Designing a minibinder against a histone-like transcription factor domain

The target is a eukaryotic protein containing a CBF/NF-Y/archaeal histone domain. The site runs along its helices and adjoining loops, a largely hydrophobic surface with polar edges, against which a 92-residue binder lays three helices.

Target sequence: MKASVPGTAKISKEAKECVQECVSEFISFITSEAAEKCQMEKRKTIGGEDILYAMLTLGFENYAETLKIHLAKLRQVRSEFLYSVG

Starting binder: QKRRKRREEELASALKLAAGRAAVIAKFKKLIELANAEQGEEVEKFFELDVKTVEKISLQFAKENNTDNPEDQEEFVYLLSILIIIVLIELQ

Predicted starting complex, target first:
């Protein structure tokens, strides 16, 4: 029976749970905006451009520019991989 | 009249979204304040370890919203994980 938790381990677990809750709320906030747009356009899935649109709408425009660069890099690597394999 | 009604609806929507954004940011600031107040060295390891936690949570939401499109799942997880890490670093 493991009833006792070391003080350090307990603090670390509680901190992780707090981060998980904050991260989940943030992701839910962004996803909800993106999902509304996708639903109005009758699309079932949320892609990278939908995330960027939601961020602009929700006032995260500074981060949207950085993520736009990352999305382009991801798609370039994906395209180069498919081309070389294919 | 229709233009004024639409304008009022657009303003109300924008204010609601701005309030939601502020609430999310305030929550992350509170998290960072609590982490900084508790343990300085543990805070650094805390954020390093939580990169993988952010990826797990992002993947869970991606599967719930993109069950039949692996490219959209990949983009979803990638962008949200990067965004959250950037926001956490900037709020420190």
């Amino acid at each position: 029976m493991k009833a006792s938790v070391p003080g350090t381990a307990k603090i670390s677990k509680e901190a992780k749970e707090c981060v998980q809750e904050c991260v989940s709320e943030f992701i839910s906030f962004i996803t909800s905006e993106a999902a509304e747009k996708c639903q109005m356009e009758k699309r079932k899935t949320i892609g990278g451009e939908d995330i960027l649109y939601a961020m602009l709408t929700l006032g995260f425009e500074n981060y949207a520019e950085t993520l736009k660069i990352h999305l382009a890099k991801l798609r370039q690597v994906r395209s180069e991989f498919l081309y070389s394999v294919g | 009249q229709k233009r004024r009604k639409r304008r009022e609806e657009e303003l109300a929507s924008a204010l609601k979204l701005a309030a939601g954004r502020a609430a999310v940011i305030a929550k992350f600031k509170k998290l960072i304040e609590l982490a900084n107040a508790e343990q300085g060295e543990e805070v650094e390891k805390f954020f390093e370890l939580d990169v993988k936690t952010v990826e797990k949570i992002s993947l869970q939401f991606a599967k719930e919203n993109n069950t039949d499109n692996p490219e959209d799942q990949e983009e979803f997880v990638y962008l949200l994980s990067i965004l959250i890490i950037i926001v956490l670093i900037e709020l420190q």

All structures and outcomes here come from computation, and no affinity has been measured. Each variant is made from, and compared with, the working design, meaning the best so far. Mutations are always in the binder.

1. Changing leucine 83 to tyrosine and glutamate 90 to aspartate gives a predicted loss. Both third-helix positions keep their partners, including the hydrogen bond from 90 to target Tyr63, but hydrophobic contacts disappear elsewhere. Tyrosine may be too bulky or polar for the pocket formed by target Phe26, Met55, Tyr63 and Leu67.

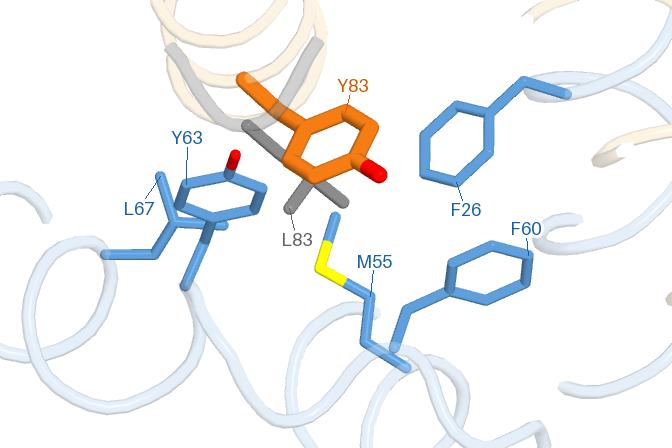
Leucine 83 to tyrosine near target Phe26, Met55, Tyr63 and Leu67, with the old side chain gray, the new one orange and target residues blue. Throughout, dashed lines are the polar contacts of just the one model drawn; the text follows the consensus of the predictions, so the two can differ.

2. With arginine 21 to lysine and glutamate 71 to glutamine, predicted affinity holds about level. Lys21 gives up target Phe29 but still hydrogen-bonds to the backbone of target Gly59. Gln71 loses the salt bridge to target Arg78, which appears dispensable here. The working design stays.

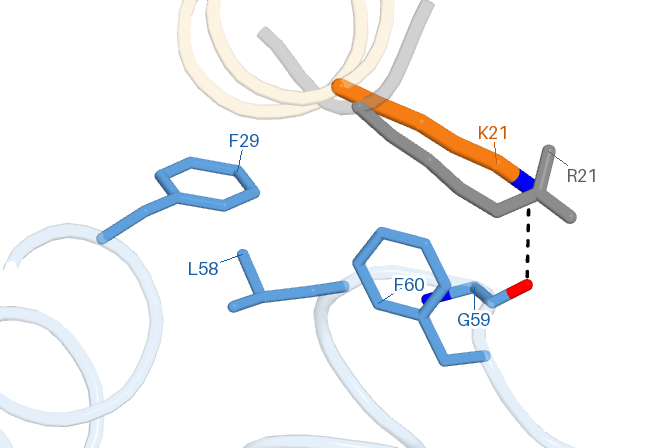
Arginine 21 to lysine beside target Phe29, Leu58, Gly59 and Phe60.

3. The variant with valine 87 to alanine and glutamate 90 to lysine is predicted to bind more weakly. Its placement is too uncertain to read new contacts. Val87 had touched target Phe26 and Tyr63, and Glu90 had hydrogen-bonded to that tyrosine, so either change could be responsible.

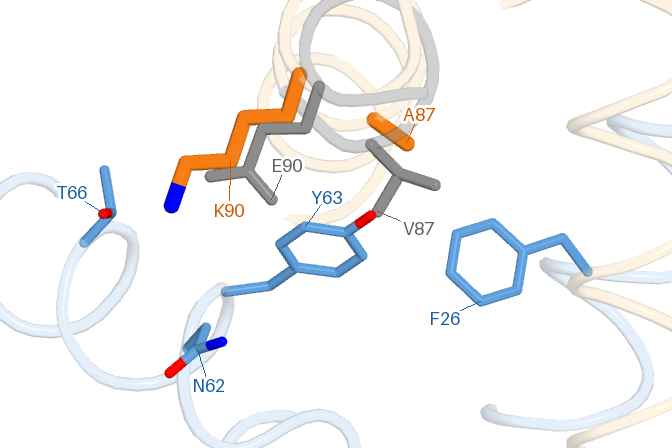
Valine 87 to alanine and glutamate 90 to lysine near target Phe26 and Tyr63.

4. Glycine 20 to glutamine with isoleucine 82 to lysine brings a predicted gain. In the first helix, Gln20 rests against target Phe29, which glycine only grazed, and it may also steady the helix. Lys82 keeps target His70 while letting go of Leu67. Their shares cannot be separated, and both enter the working design.

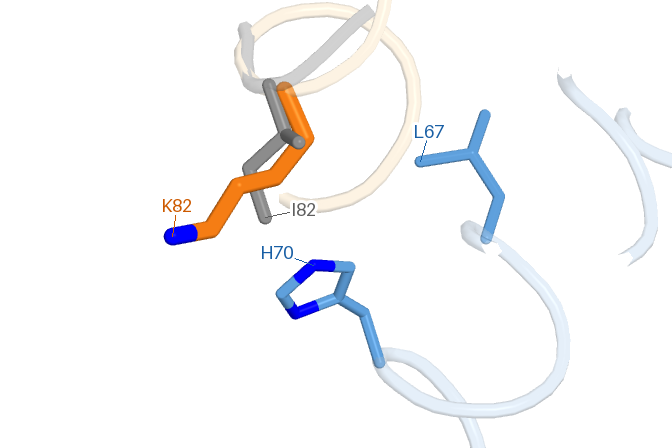
Isoleucine 82 to lysine beside target Leu67 and His70.

5. Predicted affinity falls with glutamate 71 to aspartate and leucine 83 to histidine. Asp71 preserves the interactions with target Arg78. His83 keeps leucine's neighbors and adds target Phe60, but a polar ring plausibly suits this greasy pocket poorly, as tyrosine may have.

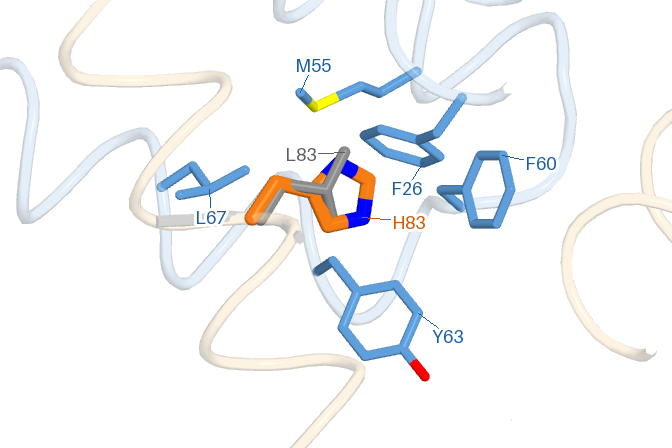
Leucine 83 to histidine among target Phe26, Met55, Phe60, Tyr63 and Leu67.

6. Leucine 49 to tyrosine with valine 87 to isoleucine is expected to make a stronger binder. Leu49, in the second helix, had no stable partner in the working design, whereas tyrosine reaches target Lys16 and Val19 and hydrogen-bonds to Gln20. Ile87 extends from target Tyr63 to Phe26 and Phe60. Both larger side chains seem to fill available space, and both are kept.

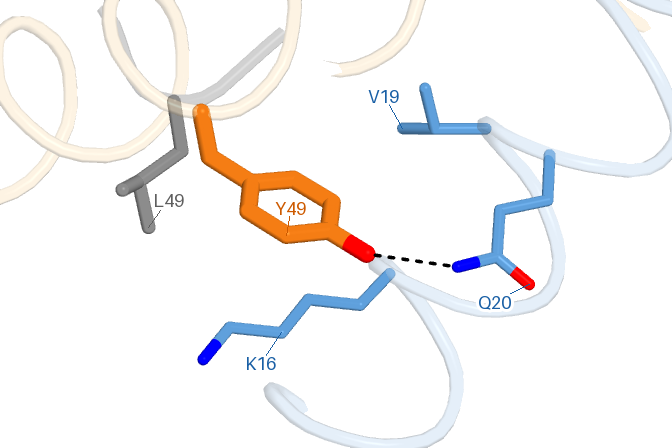
Leucine 49 to tyrosine near target Lys16, Val19 and Gln20.

7. Phenylalanine 76 to isoleucine and leucine 80 to isoleucine leave predicted affinity essentially unchanged. Ile76 loses target Ile27 and Thr31 but retains Ile46 and Ile51, while Ile80 loses target Ile30. A new hydrogen bond from binder Thr67 to the backbone of target Ile46 may offset these and other lost contacts. Neither mutation is retained.

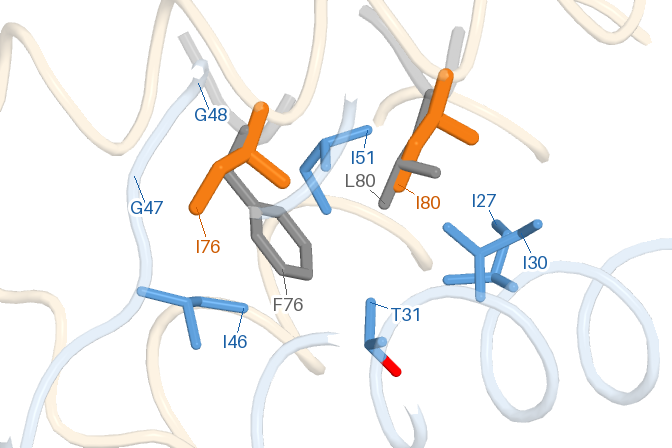
Phenylalanine 76 and leucine 80, each to isoleucine, near target Ile27, Ile30, Ile46 and Ile51.

8. Glutamate 75 to phenylalanine with leucine 80 to glutamate produces a large predicted loss. No reliable arrangement of the complex emerges. Glu75 had formed salt bridges with target Arg75 and Arg78, and Leu80 lay among target Ile27, Ile30 and Ile51. Removing those charge pairs or burying a carboxylate could each be costly.

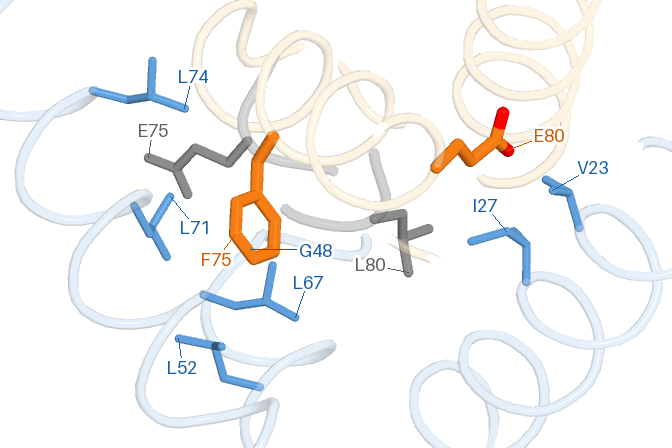
Glutamate 75 to phenylalanine and leucine 80 to glutamate, with target Ile27, Gly48, Leu71 and Leu74.

9. Valine 24 to isoleucine with isoleucine 57 to asparagine is predicted to bind more weakly. Ile24 adds target Phe29, but Asn57 keeps only Val23 from a target stretch that included Gln20, Ser24 and Ile27. The polar amide is the likelier cause, since it covers less of this partly hydrophobic face.

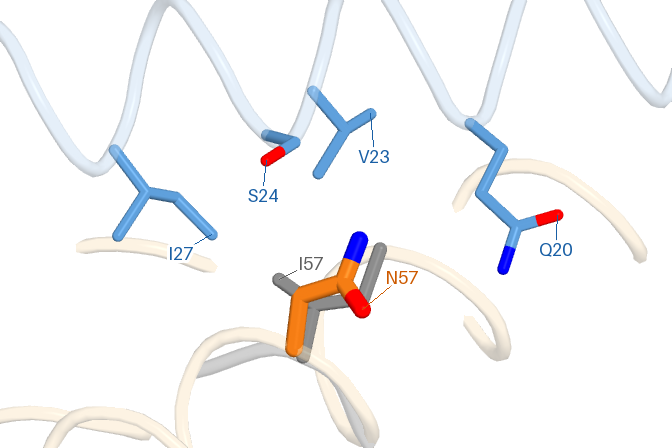
Isoleucine 57 to asparagine beside target Gln20, Val23, Ser24 and Ile27.

10. Predicted affinity falls sharply with phenylalanine 76 to proline and isoleucine 87 to tryptophan. Pro76 loses target Ile27, Thr31 and Ile46 and probably distorts the third helix. Trp87 gains a hydrogen bond to target Tyr63 but loses Phe60, and its bulk may add to the damage.

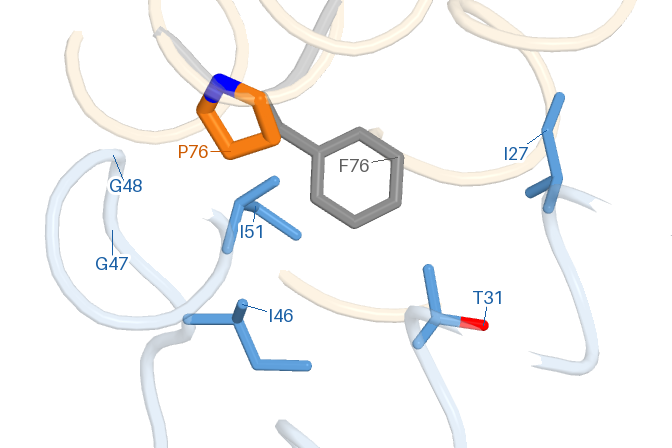
Phenylalanine 76 to proline near target Ile27, Thr31, Ile46 and Ile51.

11. Tyrosine 49 to asparagine and phenylalanine 61 to histidine give a predicted loss. Asn49 makes no lasting contact, forfeiting tyrosine's packing and its hydrogen bond to target Gln20. His61 leaves target Ser28 and hydrogen-bonds to Ser24, apparently too little to compensate.

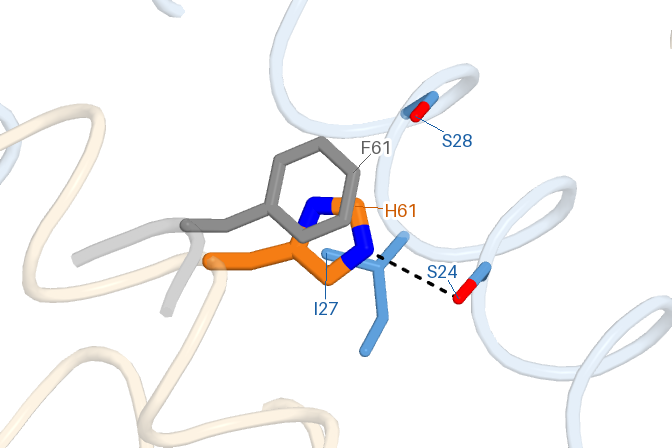
Phenylalanine 61 to histidine beside target Ser24, Ile27 and Ser28.

12. Leucine 31 to valine with glutamate 41 to tryptophan makes little difference to predicted affinity. Val31 retains target Cys18 and Val19 and adds Cys22, while Trp41 finds target Ala9 where glutamate had no steady partner. More contacts need not mean a better design, and the pair is set aside.

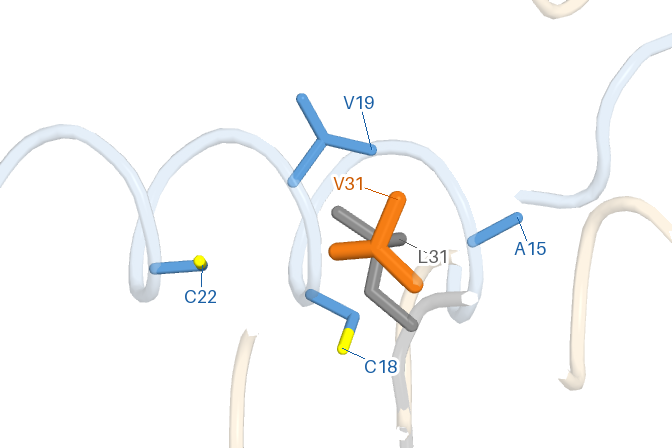
Leucine 31 to valine near target Ala15, Cys18, Val19 and Cys22.

13. With glutamate 38 to methionine and aspartate 72 to glutamate, predicted affinity again stays about level. Met38, replacing a residue without steady target contact, merely brushes target Ala15. Glu72 loses some packing against the target loop but preserves the hydrogen bond to its Thr45. The working design is unchanged.

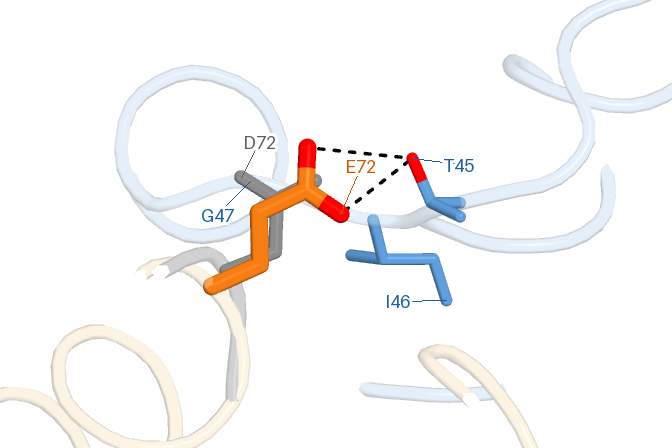
Aspartate 72 to glutamate beside target Thr45, Ile46 and Gly47.

14. Leucine 17 to alanine with phenylalanine 76 to leucine is expected to make a weaker binder. Ala17 scarcely reaches target Leu58, which leucine had covered, and Leu76 loses target Ile27 and Thr31. Isoleucine at 76 lost those too without a net penalty, so the missing ring alone does not explain this result.

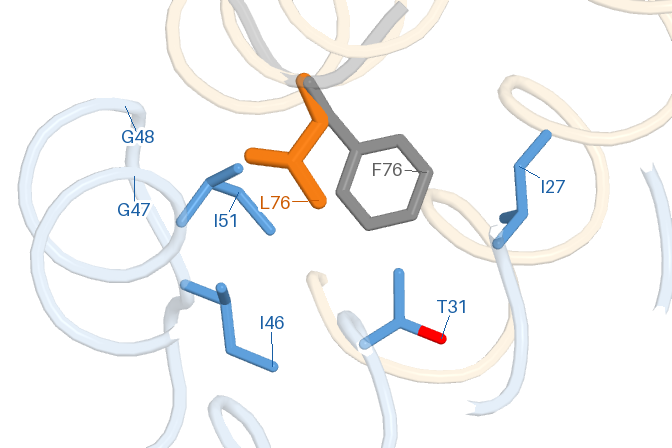
Phenylalanine 76 to leucine near target Ile27, Thr31, Ile46 and Ile51.

15. A large predicted loss follows asparagine 66 to leucine and glutamate 75 to methionine. In the binder's loop, Leu66 loses the hydrogen bond to the backbone of target Ile46. Met75 touches only target Leu74, abandoning the Gly48 backbone bond and the salt bridges to Arg75 and Arg78. Both variants lacking Glu75 fare very poorly, suggesting that it is an anchor, though neither isolates it.

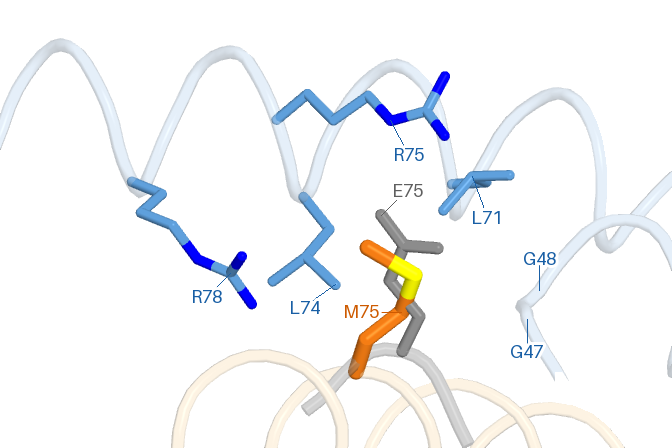
Glutamate 75 to methionine near target Gly48, Leu74, Arg75 and Arg78.

16. Valine 24 to isoleucine with leucine 34 to histidine is roughly neutral for predicted affinity. Ile24 spreads from target Phe26 to Glu25 and Phe29, while His34 withdraws from target Ala15 and Cys18. The effects may cancel, and neither mutation is kept.

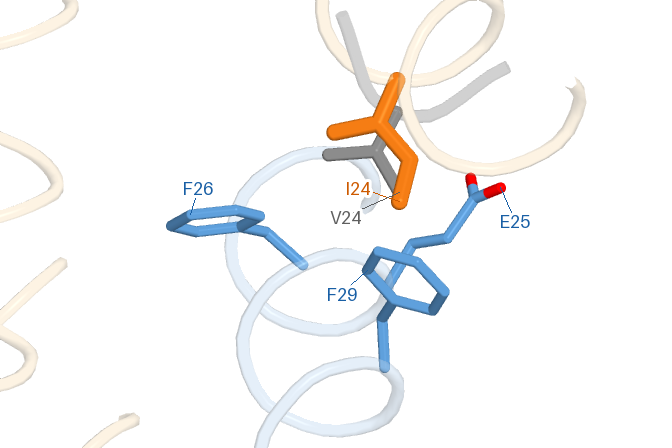
Valine 24 to isoleucine beside target Glu25, Phe26 and Phe29.

17. Predicted affinity falls with glutamate 71 to glutamine and phenylalanine 76 to threonine. Gln71 gives up the salt bridge to target Arg78, but that was tolerated in variant 2. Suspicion therefore rests on the small, polar Thr76, which keeps only Ile51 of phenylalanine's target partners.

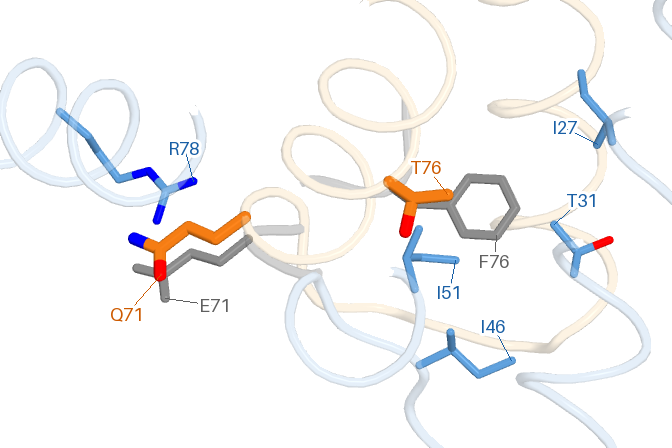
Phenylalanine 76 to threonine and glutamate 71 to glutamine, with target Ile27, Ile46, Ile51 and Arg78.

18. The variant with tyrosine 78 to alanine and isoleucine 84 to phenylalanine is predicted to bind much more tightly. Phe84 keeps target Phe26 and trades Ile27 for Cys22 and Val23, plausibly filling this hydrophobic space better. Ala78 only skims target His70 and Leu74, where tyrosine had rested, and binder Glu75 now reaches that leucine. Better filling, relief of crowding or both may be at work, and the pair joins the working design.

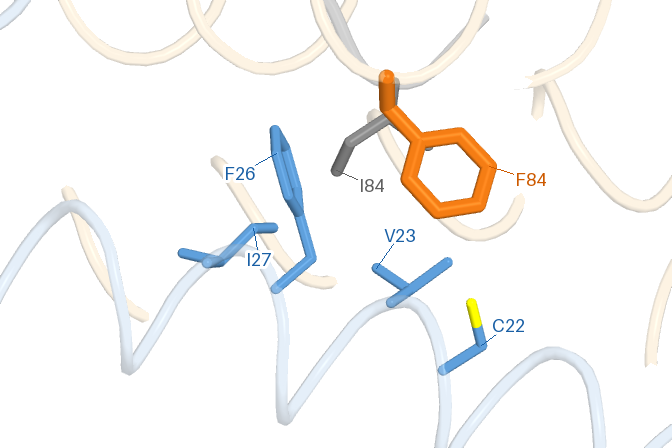
Isoleucine 84 to phenylalanine among target Cys22, Val23, Phe26 and Ile27.

19. Threonine 67 to valine and glutamate 71 to aspartate leave predicted affinity about where it was. Val67 gains contact with target Ile46, but binder Asn66 loses its hydrogen bond to that residue's backbone. Asp71 maintains the interactions with target Arg78. Neither mutation is carried forward.

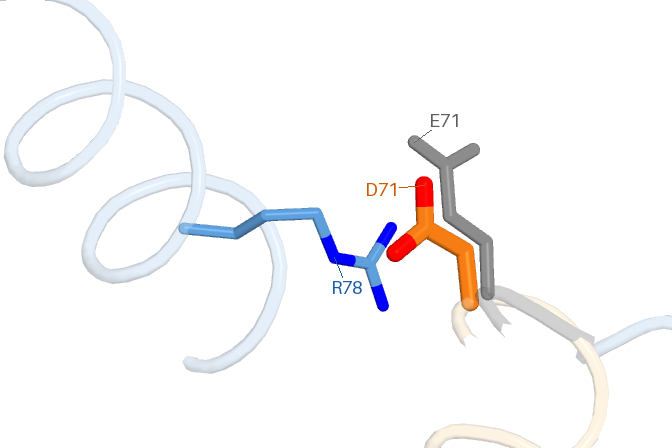
Glutamate 71 to aspartate beside target Arg78.

The best design overall is variant 18, which carries Gln20, Tyr49, Ala78, Lys82, Phe84 and Ile87. Its modelled interface is confident, and it is predicted to bind much more tightly than the starting binder.

Final binder: QKRRKRREEELASALKLAAQRAAVIAKFKKLIELANAEQGEEVEKFFEYDVKTVEKISLQFAKENNTDNPEDQEEFVALLSKLFIIILIELQ

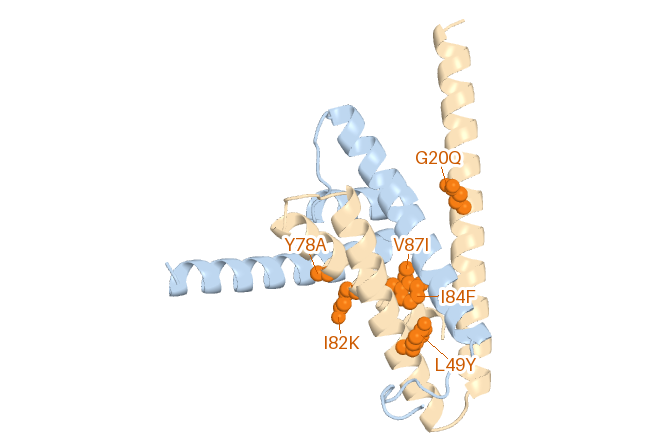
The final complex, with the target pale blue, the binder pale orange and side chains that differ from the start as orange spheres.

The predictions favor a hydrophobic core built around the binder's third helix, though mutations came in pairs and individual assignments remain inferences. Binder Leu83, Phe84 and Ile87 surround target Phe26, while Leu80 and a sizeable nonpolar residue at 76, such as phenylalanine, cover target Ile51 and its neighbors. Alanine suffices at binder position 78 alongside Phe84. Along the long target helix, the favored binder residues are Tyr49, which both packs and hydrogen-bonds, and the nonpolar Ile57 and Phe61, with Gln20 against target Phe29.

At the polar edge, the predictions favor keeping binder Glu75 paired with target Arg75 and Arg78, whereas binder position 71 tolerates aspartate or glutamine. They argue against polar rings at binder position 83, charge at 80, small polar residues at 49, 57 or 76, proline within the third helix, and a hydrophobic replacement for Glu75.